A minibinder for Peptidase M15A

The starting design is a 66-residue minibinder that lays its third helix across Peptidase M15A from Comamonadaceae, or what may be one domain of that protein. Its second and fourth helices and nearby loops touch the target on either side. All structures and binding effects described here are computed, and none has been measured.

Target sequence: MKLSPNFWLSEFTDSDTAERLGIDNTLPAELMAEARQTAAFMEQIRAHLSGVKEDDVPIDALSGYRCLALNRALKSDDGSDHRRMQAIDFIAPTFGSPLEICRALAPVVDRLGIGQLIYEHTWVHVSRRPQVKAFNRILTLAKAGGYLPGIVEAKA

Starting design: MRRSRRKHLTAAEMRELFDLARDDGAYTREFEQLSSSMRKVQFELMQAFLNSGDEADVDEFLARYR

Co-folded model of the target and the binder:
């Protein structure tokens, strides 16, 4: 099923872990409207990156919706925004590295409706959900665990 | 380079790529050259480890592959 011009529902729901463990990661019907809003959100991010690059920038979604069982199988917190189809993990190799993507998005989080942006080294995490505290909006995953404020290069 | 055309990795190849990521930042280039299906598989391995910090979870994940 196509959610938007460039995004398919299967890109957000397909999981090898779910398949191998027999976990049903089908999007609940009550989240279909959320999935369409998240696809439209990702279209805005795609358009922004394409504008910066001055060329068409495809986005490769790595993860979107995770049901409770899948989310736990991936050792993620039960409160993850992926549980409500509000978050996407992605790369865009024709644009640049995950660090370059995060640096391009951080100045425009208000304009694009990015509730949270996290640099996770090999990919980018974005969520539509607003953060209660502003300093939780733009983060870097620390190698030692936890989060650093801002988009910063990782150190050992 | 031909790595972007690889459809499947063995468990040993997945482990080799995981070890690269753990040890330095060069992993991203190799990860991005995988097929899209294999990128999702390797992403889930990495996500499980990053969330738990436990290599036993890596071993559990890889036991699902031959």
């Amino acid at each position: 099923m196509k959610l938007s011009p460039n995004f398919w529902l299967s890109e957000f729901t397909d999981s090898d872990t779910a398949e191998r463990l027999g976990i049903d990661n089908t999007l609940p019907a009550e989240l279909m409207a959320e999935a369409r809003q998240t696809a439209a959100f990702m279209e805005q991010i795609r358009a922004h990156l394409s504008g910066v690059k001055e060329d068409d920038v495809p986005i490769d979604a790595l993860s979107g919706y995770r049901c409770l069982a899948l989310n736990r199988a991936l050792k993620s917190d039960d409160g993850s925004d992926h549980r409500r189809m509000q978050a996407i993990d992605f790369i865009a190799p024709t644009f640049g590295s995950p660090l370059e993507i995060c640096r391009a998005l951080a100045p425009v989080v208000d304009r694009l409706g990015i509730g949270q942006l996290i640099y996770e080294h090999t990919w980018v995490h974005v969520s539509r959900r607003p953060q209660v505290k502003a300093f939780n909006r733009i983060l870097t995953l620390a190698k030692a665990g936890g989060y650093l404020p801002g988009i910063v290069e990782a150190k050992a | 380079m031909r790595r972007s055309r690889r459809k499947h990795l063995t468990a040993a190849e997945m482990r080799e790529l995981f070890d690269l990521a753990r040890d330095d930042g060069a992993y991203t280039r190799e990860f991005e050259q995988l097929s899209s299906s294999m990128r999702k598989v390797q992403f889930e391995l990495m996500q499980a480890f990053l969330n738990s910090g436990d290599e036993a979870d890596v071993d559990e994940f890889l036991a699902r592959y031959r």

On helix 3, the binder's F43 rests among the target's L62, S63, D89 and W123, while E44 hydrogen bonds to the target around S15 to T17. The binder's F31, on helix 2, lies against the target's L62, I91 and T122, and D57, on helix 4, pairs with the target's K75. Each step mutates the best design so far and is compared with it.

Step 1 is Y27P, in a binder loop where the tyrosine leans on the target's T122. Predicted affinity is lower. The proline touches the target's P98 as well as T122, but the binder's F31 loses contact with the target's L62. A stiffer loop may shift the neighboring helix.

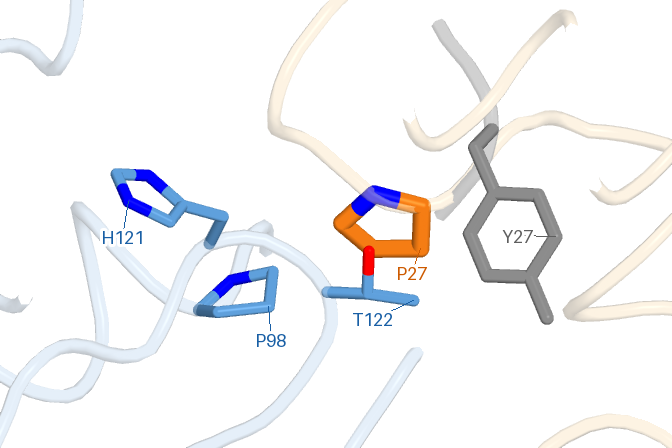
Y27P near the target's P98, H121 and T122, with the old side chain in gray, the new one in orange and target residues in blue. Here and below, any dashes link polar atoms that lie close in one sampled model; the description keeps to bonds found in a majority of the models.

Step 2, E44Y, replaces the helix 3 glutamate that hydrogen bonds to the target's S15 and T17 side chains and to the backbone of D16 and T17. Predicted affinity falls sharply, and the binder has no reliable placement. A carboxylate can accept several hydrogen bonds in a small space, which a bulky phenol probably cannot reproduce.

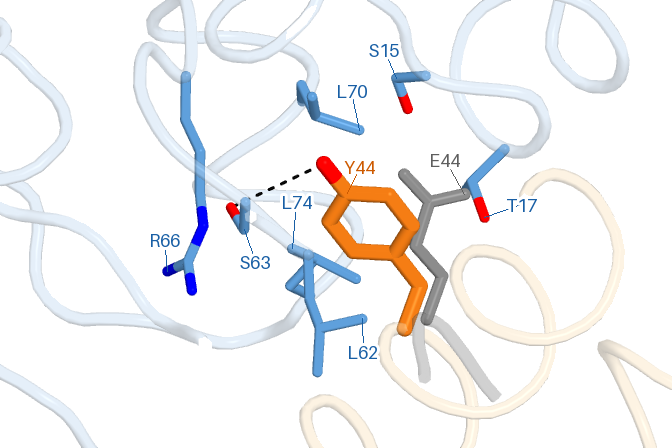
E44Y with the target's S15, T17, R66 and L74.

Step 3 is S36R+V41A+F43Y, all on helix 3. S36 has no lasting contact, V41 touches the target's D16, and F43 sits among the target's L62, S63, D89 and W123. Predicted affinity is higher, and this becomes the best design so far. Y43 keeps the ring's packing and adds hydrogen bonds to the target's R66 and D89, so its hydroxyl appears to suit this partly polar site. R36 forms a salt bridge with the target's D14, A41 still touches D16, and the binder's Q47 gains a hydrogen bond to D89. The credit cannot be divided among the three mutations.

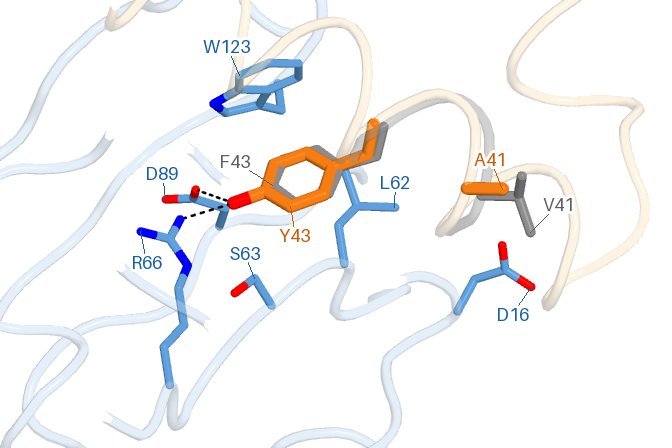
F43Y and V41A with the target's D16, L62, S63, R66, D89 and W123.

In step 4, Q47E puts a charge on the helix 3 glutamine that bonds to the target's D89 and touches W123. Predicted affinity is about the same, so Q47 stays. The glutamate makes a salt bridge with the target's R66 but also lies near the acidic D89 and E120, and attraction and repulsion may cancel.

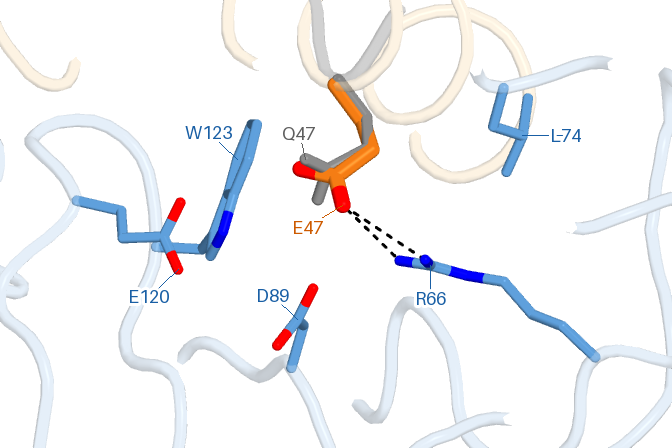
Q47E among the target's R66, L74, D89, E120 and W123.

Step 5 combines A21V+A41L+D57P. A21, on helix 1, only grazes the target's K143, A41 touches the target's D16, and D57 pairs with the target's K75. The result is lower predicted affinity. V21 reaches the target's T122 and L41 stays on D16, while P57 touches K75 without a charge to pair with it. The binder also loses R36's salt bridge and E44's bond to the D16 backbone, so weakened polar contacts are a plausible cause.

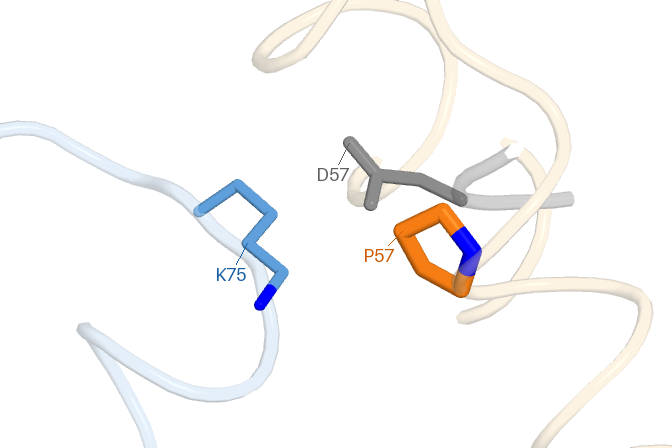
D57P beside the target's K75.

Step 6, R39N+Y43N+M46I, changes one face of helix 3. R39 pairs with the target's D60, Y43 bonds to the target's R66 and D89, and M46 rests on the target's W123. Predicted affinity is much lower, and no dependable bound structure emerges. Asparagine has neither arginine's charge nor tyrosine's reach and broad ring, so either substitution could be costly. The part played by I46 is unknown.

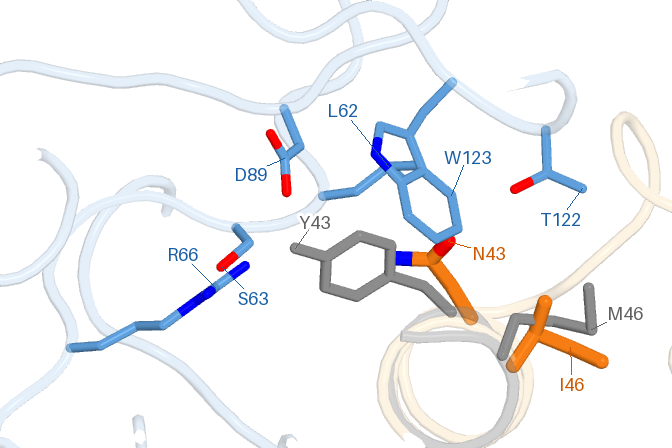
Y43N and M46I with the target's L62, R66, D89, T122 and W123.

Step 7 is F31Q+Y43R+D57I. The binder's F31 covers the target's L62, I91 and T122, Y43 occupies the site by the target's D89 and W123, and D57 pairs with the target's K75. A large drop in predicted affinity follows, leaving the binder's position uncertain. Two aromatic rings and an acid go at once, and an arginine at 43 could also be repelled by the target's R66.

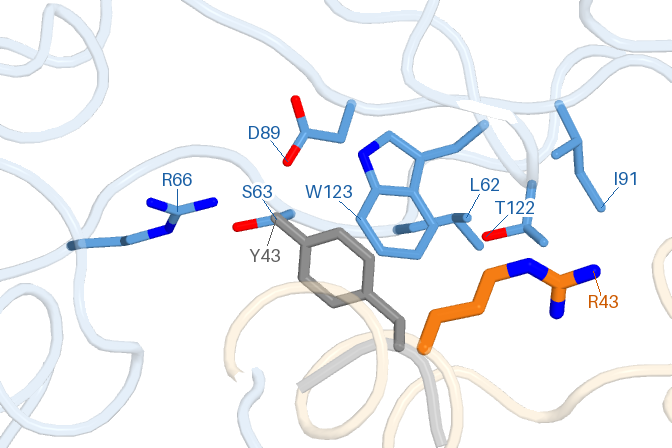
Y43R with the target's L62, R66, D89, I91 and W123.

Step 8 tries E32F+A41N+E44K. E32, on helix 2, touches the target's P93, A41 touches the target's D16, and E44 bonds to the S15 to T17 stretch despite lying near D16's like charge. Predicted affinity is far lower, with no trustworthy model of the complex. Lysine might seem a better neighbor for D16, but it cannot accept hydrogen bonds from the backbone. That makes E44K a likely culprit, though it is not tested alone.

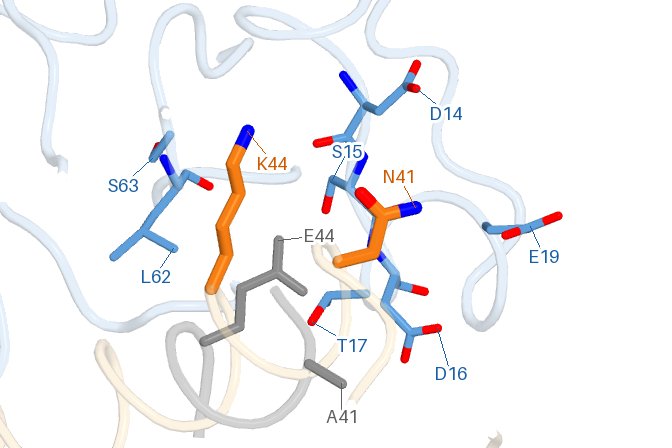
E44K and A41N, laid onto the earlier design's pose, near the target's D14, S15, D16 and T17.

Step 9, A41G+Y43F+A48G, trims helix 3 where A41 meets the target's D16, Y43 bonds to the target's R66 and D89, and A48 meets the target's L74. Predicted affinity drops steeply, and the binder finds no convincing position. The starting design sits on the target with F43, so the missing hydroxyl is unlikely to be the whole explanation. The two glycines probably loosen the helix as well as removing packing.

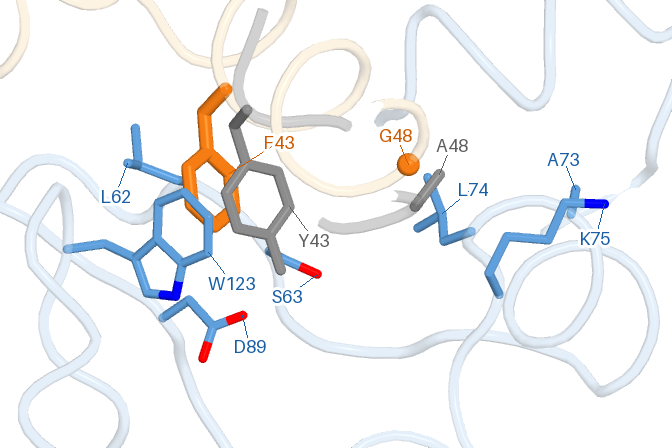
Y43F and A48G with the target's L62, L74, D89 and W123.

Step 10 is R36S+A41V+L50R. It restores the starting residues at binder positions 36 and 41, which touch the target's D14 and D16, and replaces the helix 3 leucine lying on the target's W123 and L141. Predicted affinity is lower. R50 keeps that packing and bonds to the target's T122 and the backbone of E120, but the D14 salt bridge is gone. Either the reversions or the cost of confining a long, charged side chain could outweigh the new bonds.

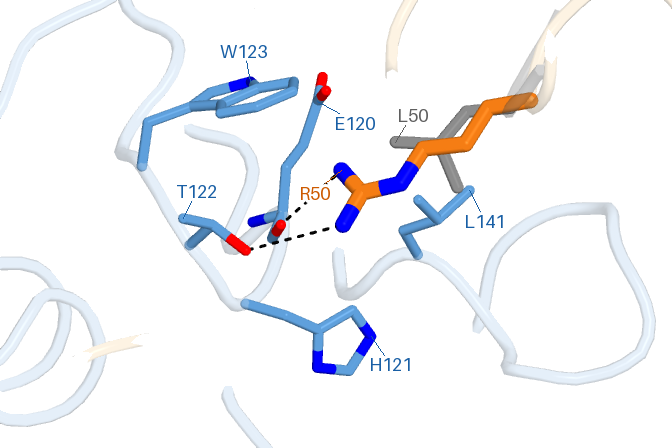
L50R with the target's E120, T122, W123 and L141.

Step 11 brings together E32K+S52L+Y65F. E32 touches the target's P93, S52 on helix 3 touches the target's K75, and Y65, in the binder's tail, bonds to the target's D16 and rests on R20. This variant has much lower predicted affinity. K32 makes no lasting contact, L52 stays on K75, and F65 lies on the target's T17 and R20 without the hydrogen bond. The binder's F31 also leaves the target's L62 and R36 leaves D14, suggesting a disturbance spread across the interface.

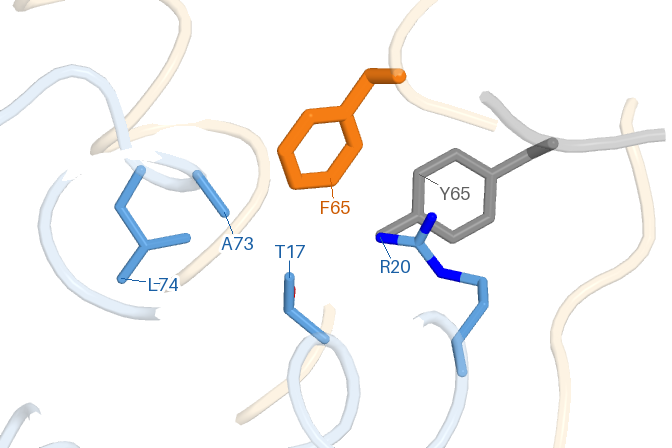
Y65F near the target's T17, R20, A73 and L74.

Step 12, H8F, changes a residue in the binder's N-terminal loop that has no regular contact with the target. Predicted affinity goes down. F8 lies against the target's D16, E19 and R20, and the binder's K7 pairs with E19. Meanwhile the binder's R36 switches from the target's D14 to E11, and R64 loses its backbone bond to R20. A hydrophobic ring may gain little on so charged a patch.

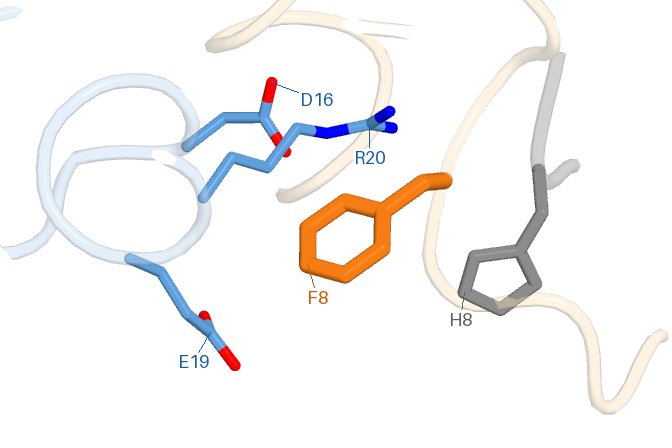
H8F with the target's D16, E19 and R20.

In step 13, L50T shortens the helix 3 residue that lies on the target's W123 and L141. Predicted affinity rises, making this the best design so far. T50 touches L141 but no longer W123, and no new contact accounts for the gain. A smaller, more polar side chain may fit this edge of the interface more easily, which would also agree with the result for the variant containing L50R.

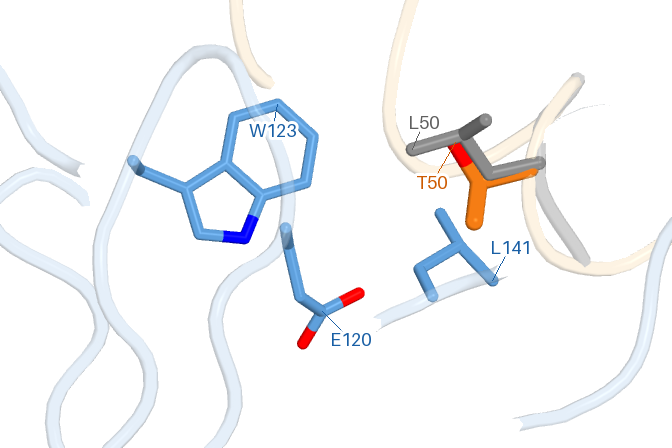
L50T with the target's E120, W123 and L141.

Step 14 is E44I, at the binder glutamate that bonds to the target's S15 to T17 stretch and also touches L74. Predicted affinity is far lower, and the binding mode is unresolved. Isoleucine could in principle pack on L74, but it offers nothing to the hydroxyls and backbone amides. Together with E44Y, this suggests that the position depends on accepting hydrogen bonds.

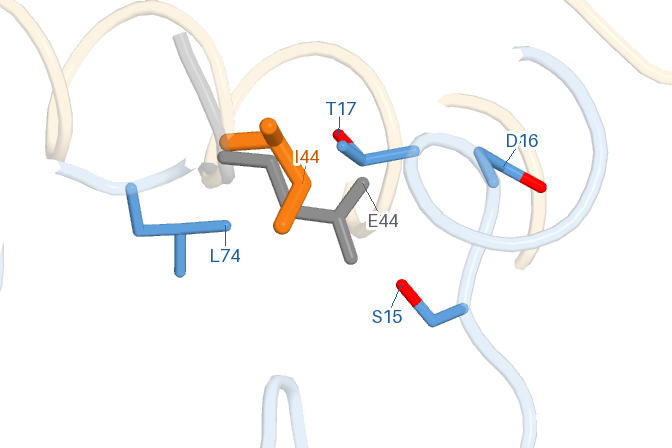
E44I with the target's S15, D16, T17 and L74.

Step 15, S37L, enlarges a helix 3 serine that makes no persistent contact with the target. Predicted affinity comes out lower. L37 reaches the target's D16, while the binder's F31 loses the target's L62. Hydrophobic packing against an aspartate is probably a poor trade for packing against a leucine.

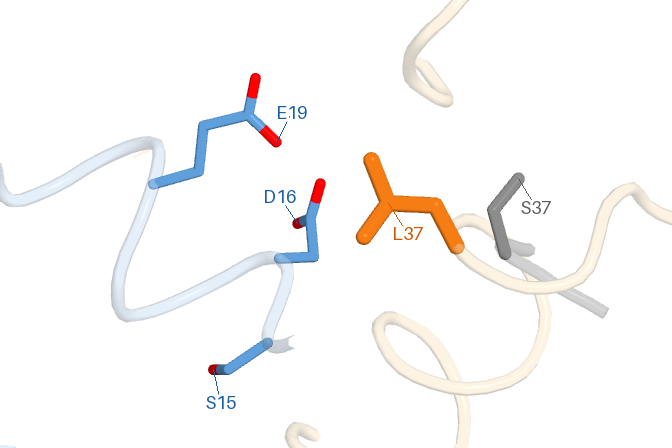
S37L near the target's S15, D16 and E19.

Step 16 is Y27L+K40R+E60A. Y27 touches the target's T122, K40 on helix 3 bonds to the backbone of the target's E11 and D14, and the binder's E60 on helix 4 pairs with the target's K75. The combination lowers predicted affinity. L27 stays on T122, and R40 keeps the backbone bonds and adds another to the target's A61. A60 makes no lasting contact, so the lost salt bridge is a plausible but unisolated cause.

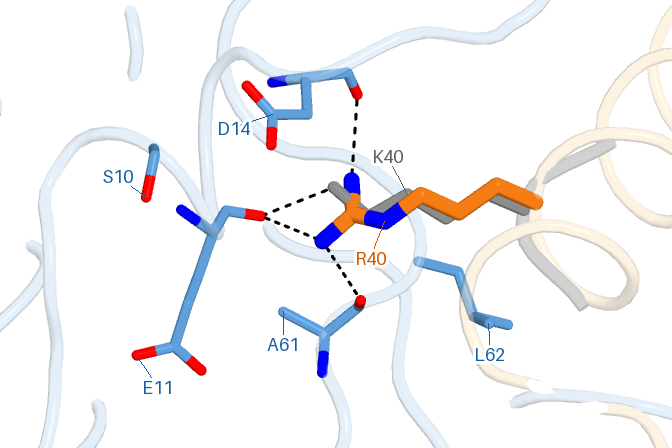
K40R with the target's S10, E11, D14, A61 and L62.

Step 17 tries F31Y+Q47F+F61Q. F31 packs against the target's L62 and I91, Q47 bonds to the target's D89, and F61 on helix 4 just brushes the target's T17 and L74. Predicted affinity is much lower. Y31 keeps only I91, Q61 grazes the target's R20, and F47 touches the target's R66, L74, S76 and W123 but gives up the D89 bond. The binder's D57 and E60 also lose contacts with the target's K75, perhaps because helix 4 shifts without its phenylalanine.

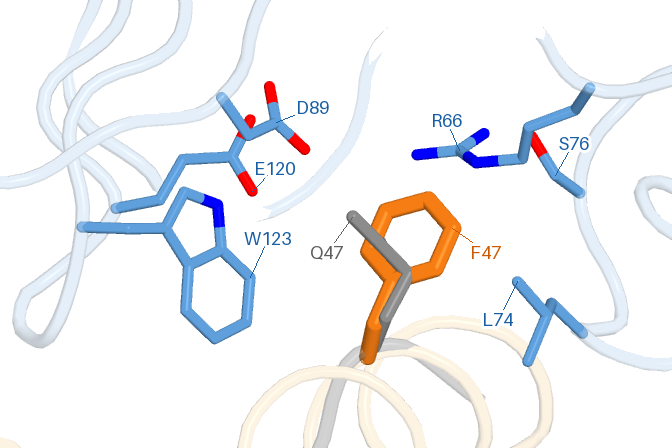
Q47F among the target's R66, L74, S76, D89 and W123.

Step 18, E32W+A41G+E44K, changes the binder residues that meet the target's P93, D16 and S15 to T17 stretch, respectively. Predicted affinity falls a long way, and the binder cannot be placed with confidence. Losing E44's hydrogen bonds is again the likeliest reason, although a glycine in helix 3 and a bulky W32 may contribute.

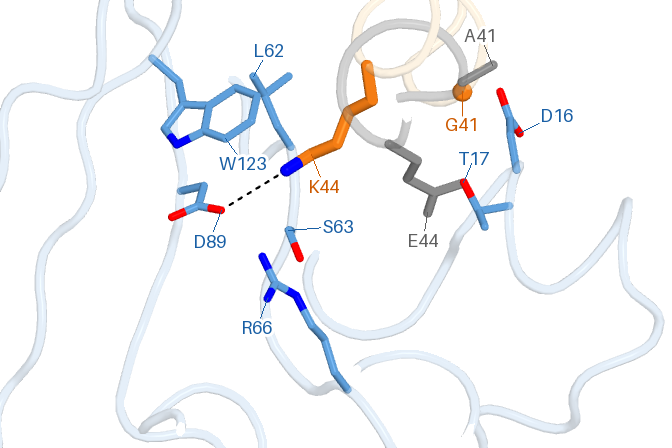
E44K and A41G with the target's D16, T17, L62 and S63.

Step 19 is A21S+M46W+E60H. The binder's A21 has no steady partner on the target, M46 rests on the target's W123, and E60 pairs with the target's K75. Predicted affinity is sharply lower. W46 still touches W123, but neither S21 nor H60 holds a contact, and the binder's D57 no longer packs against K75. The weaker hold on K75 and crowding by the tryptophan are both possible causes.

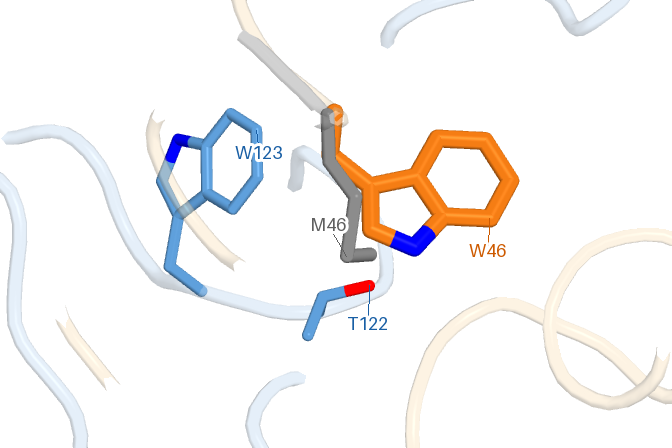
M46W beside the target's T122 and W123.

The best design overall is the one from step 13, carrying S36R+V41A+F43Y+L50T. Its predicted affinity is far higher than the starting design's, and its interface is modelled with confidence. In this model the binder's R36 pairs with the target's E11 rather than D14.

Final design: MRRSRRKHLTAAEMRELFDLARDDGAYTREFEQLSRSMRKAQYELMQAFTNSGDEADVDEFLARYR

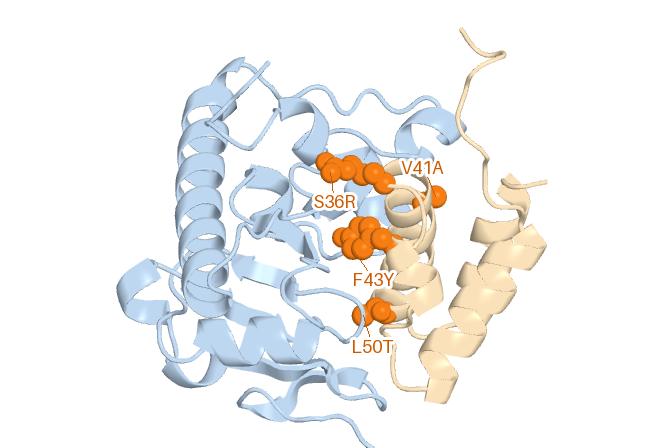
The final complex, with the target in pale blue, the binder in pale orange and side chains that differ from the start as orange spheres.

For this target, the predictions favor an intact helix 3 with well-matched polar groups. The clearest preference is for glutamate at binder position 44, accepting hydrogen bonds from the target's S15 to T17. Beside it, position 43 appears to want an aromatic ring against the target's L62 and W123, with tyrosine also reaching R66 and D89. Position 47 takes glutamine or glutamate about equally, and position 50 does better with threonine than leucine.

Around this center, the favored design has basic residues at 36, 39 and 40 facing the target's E11, D14 and D60, and acids at 57 and 60 facing the target's K75. It keeps F31 on the target's L62 and I91, M46 on W123, and alanines at 41 and 48, though the evidence for these positions comes from combined mutations. The predictions argue against replacing E44, putting glycines in helix 3, proline at 27, and hydrophobic side chains at 8 or 37 against the charged surface around the target's D16. Added contacts often accompany lower predicted affinity here, particularly when existing ones are lost along the way.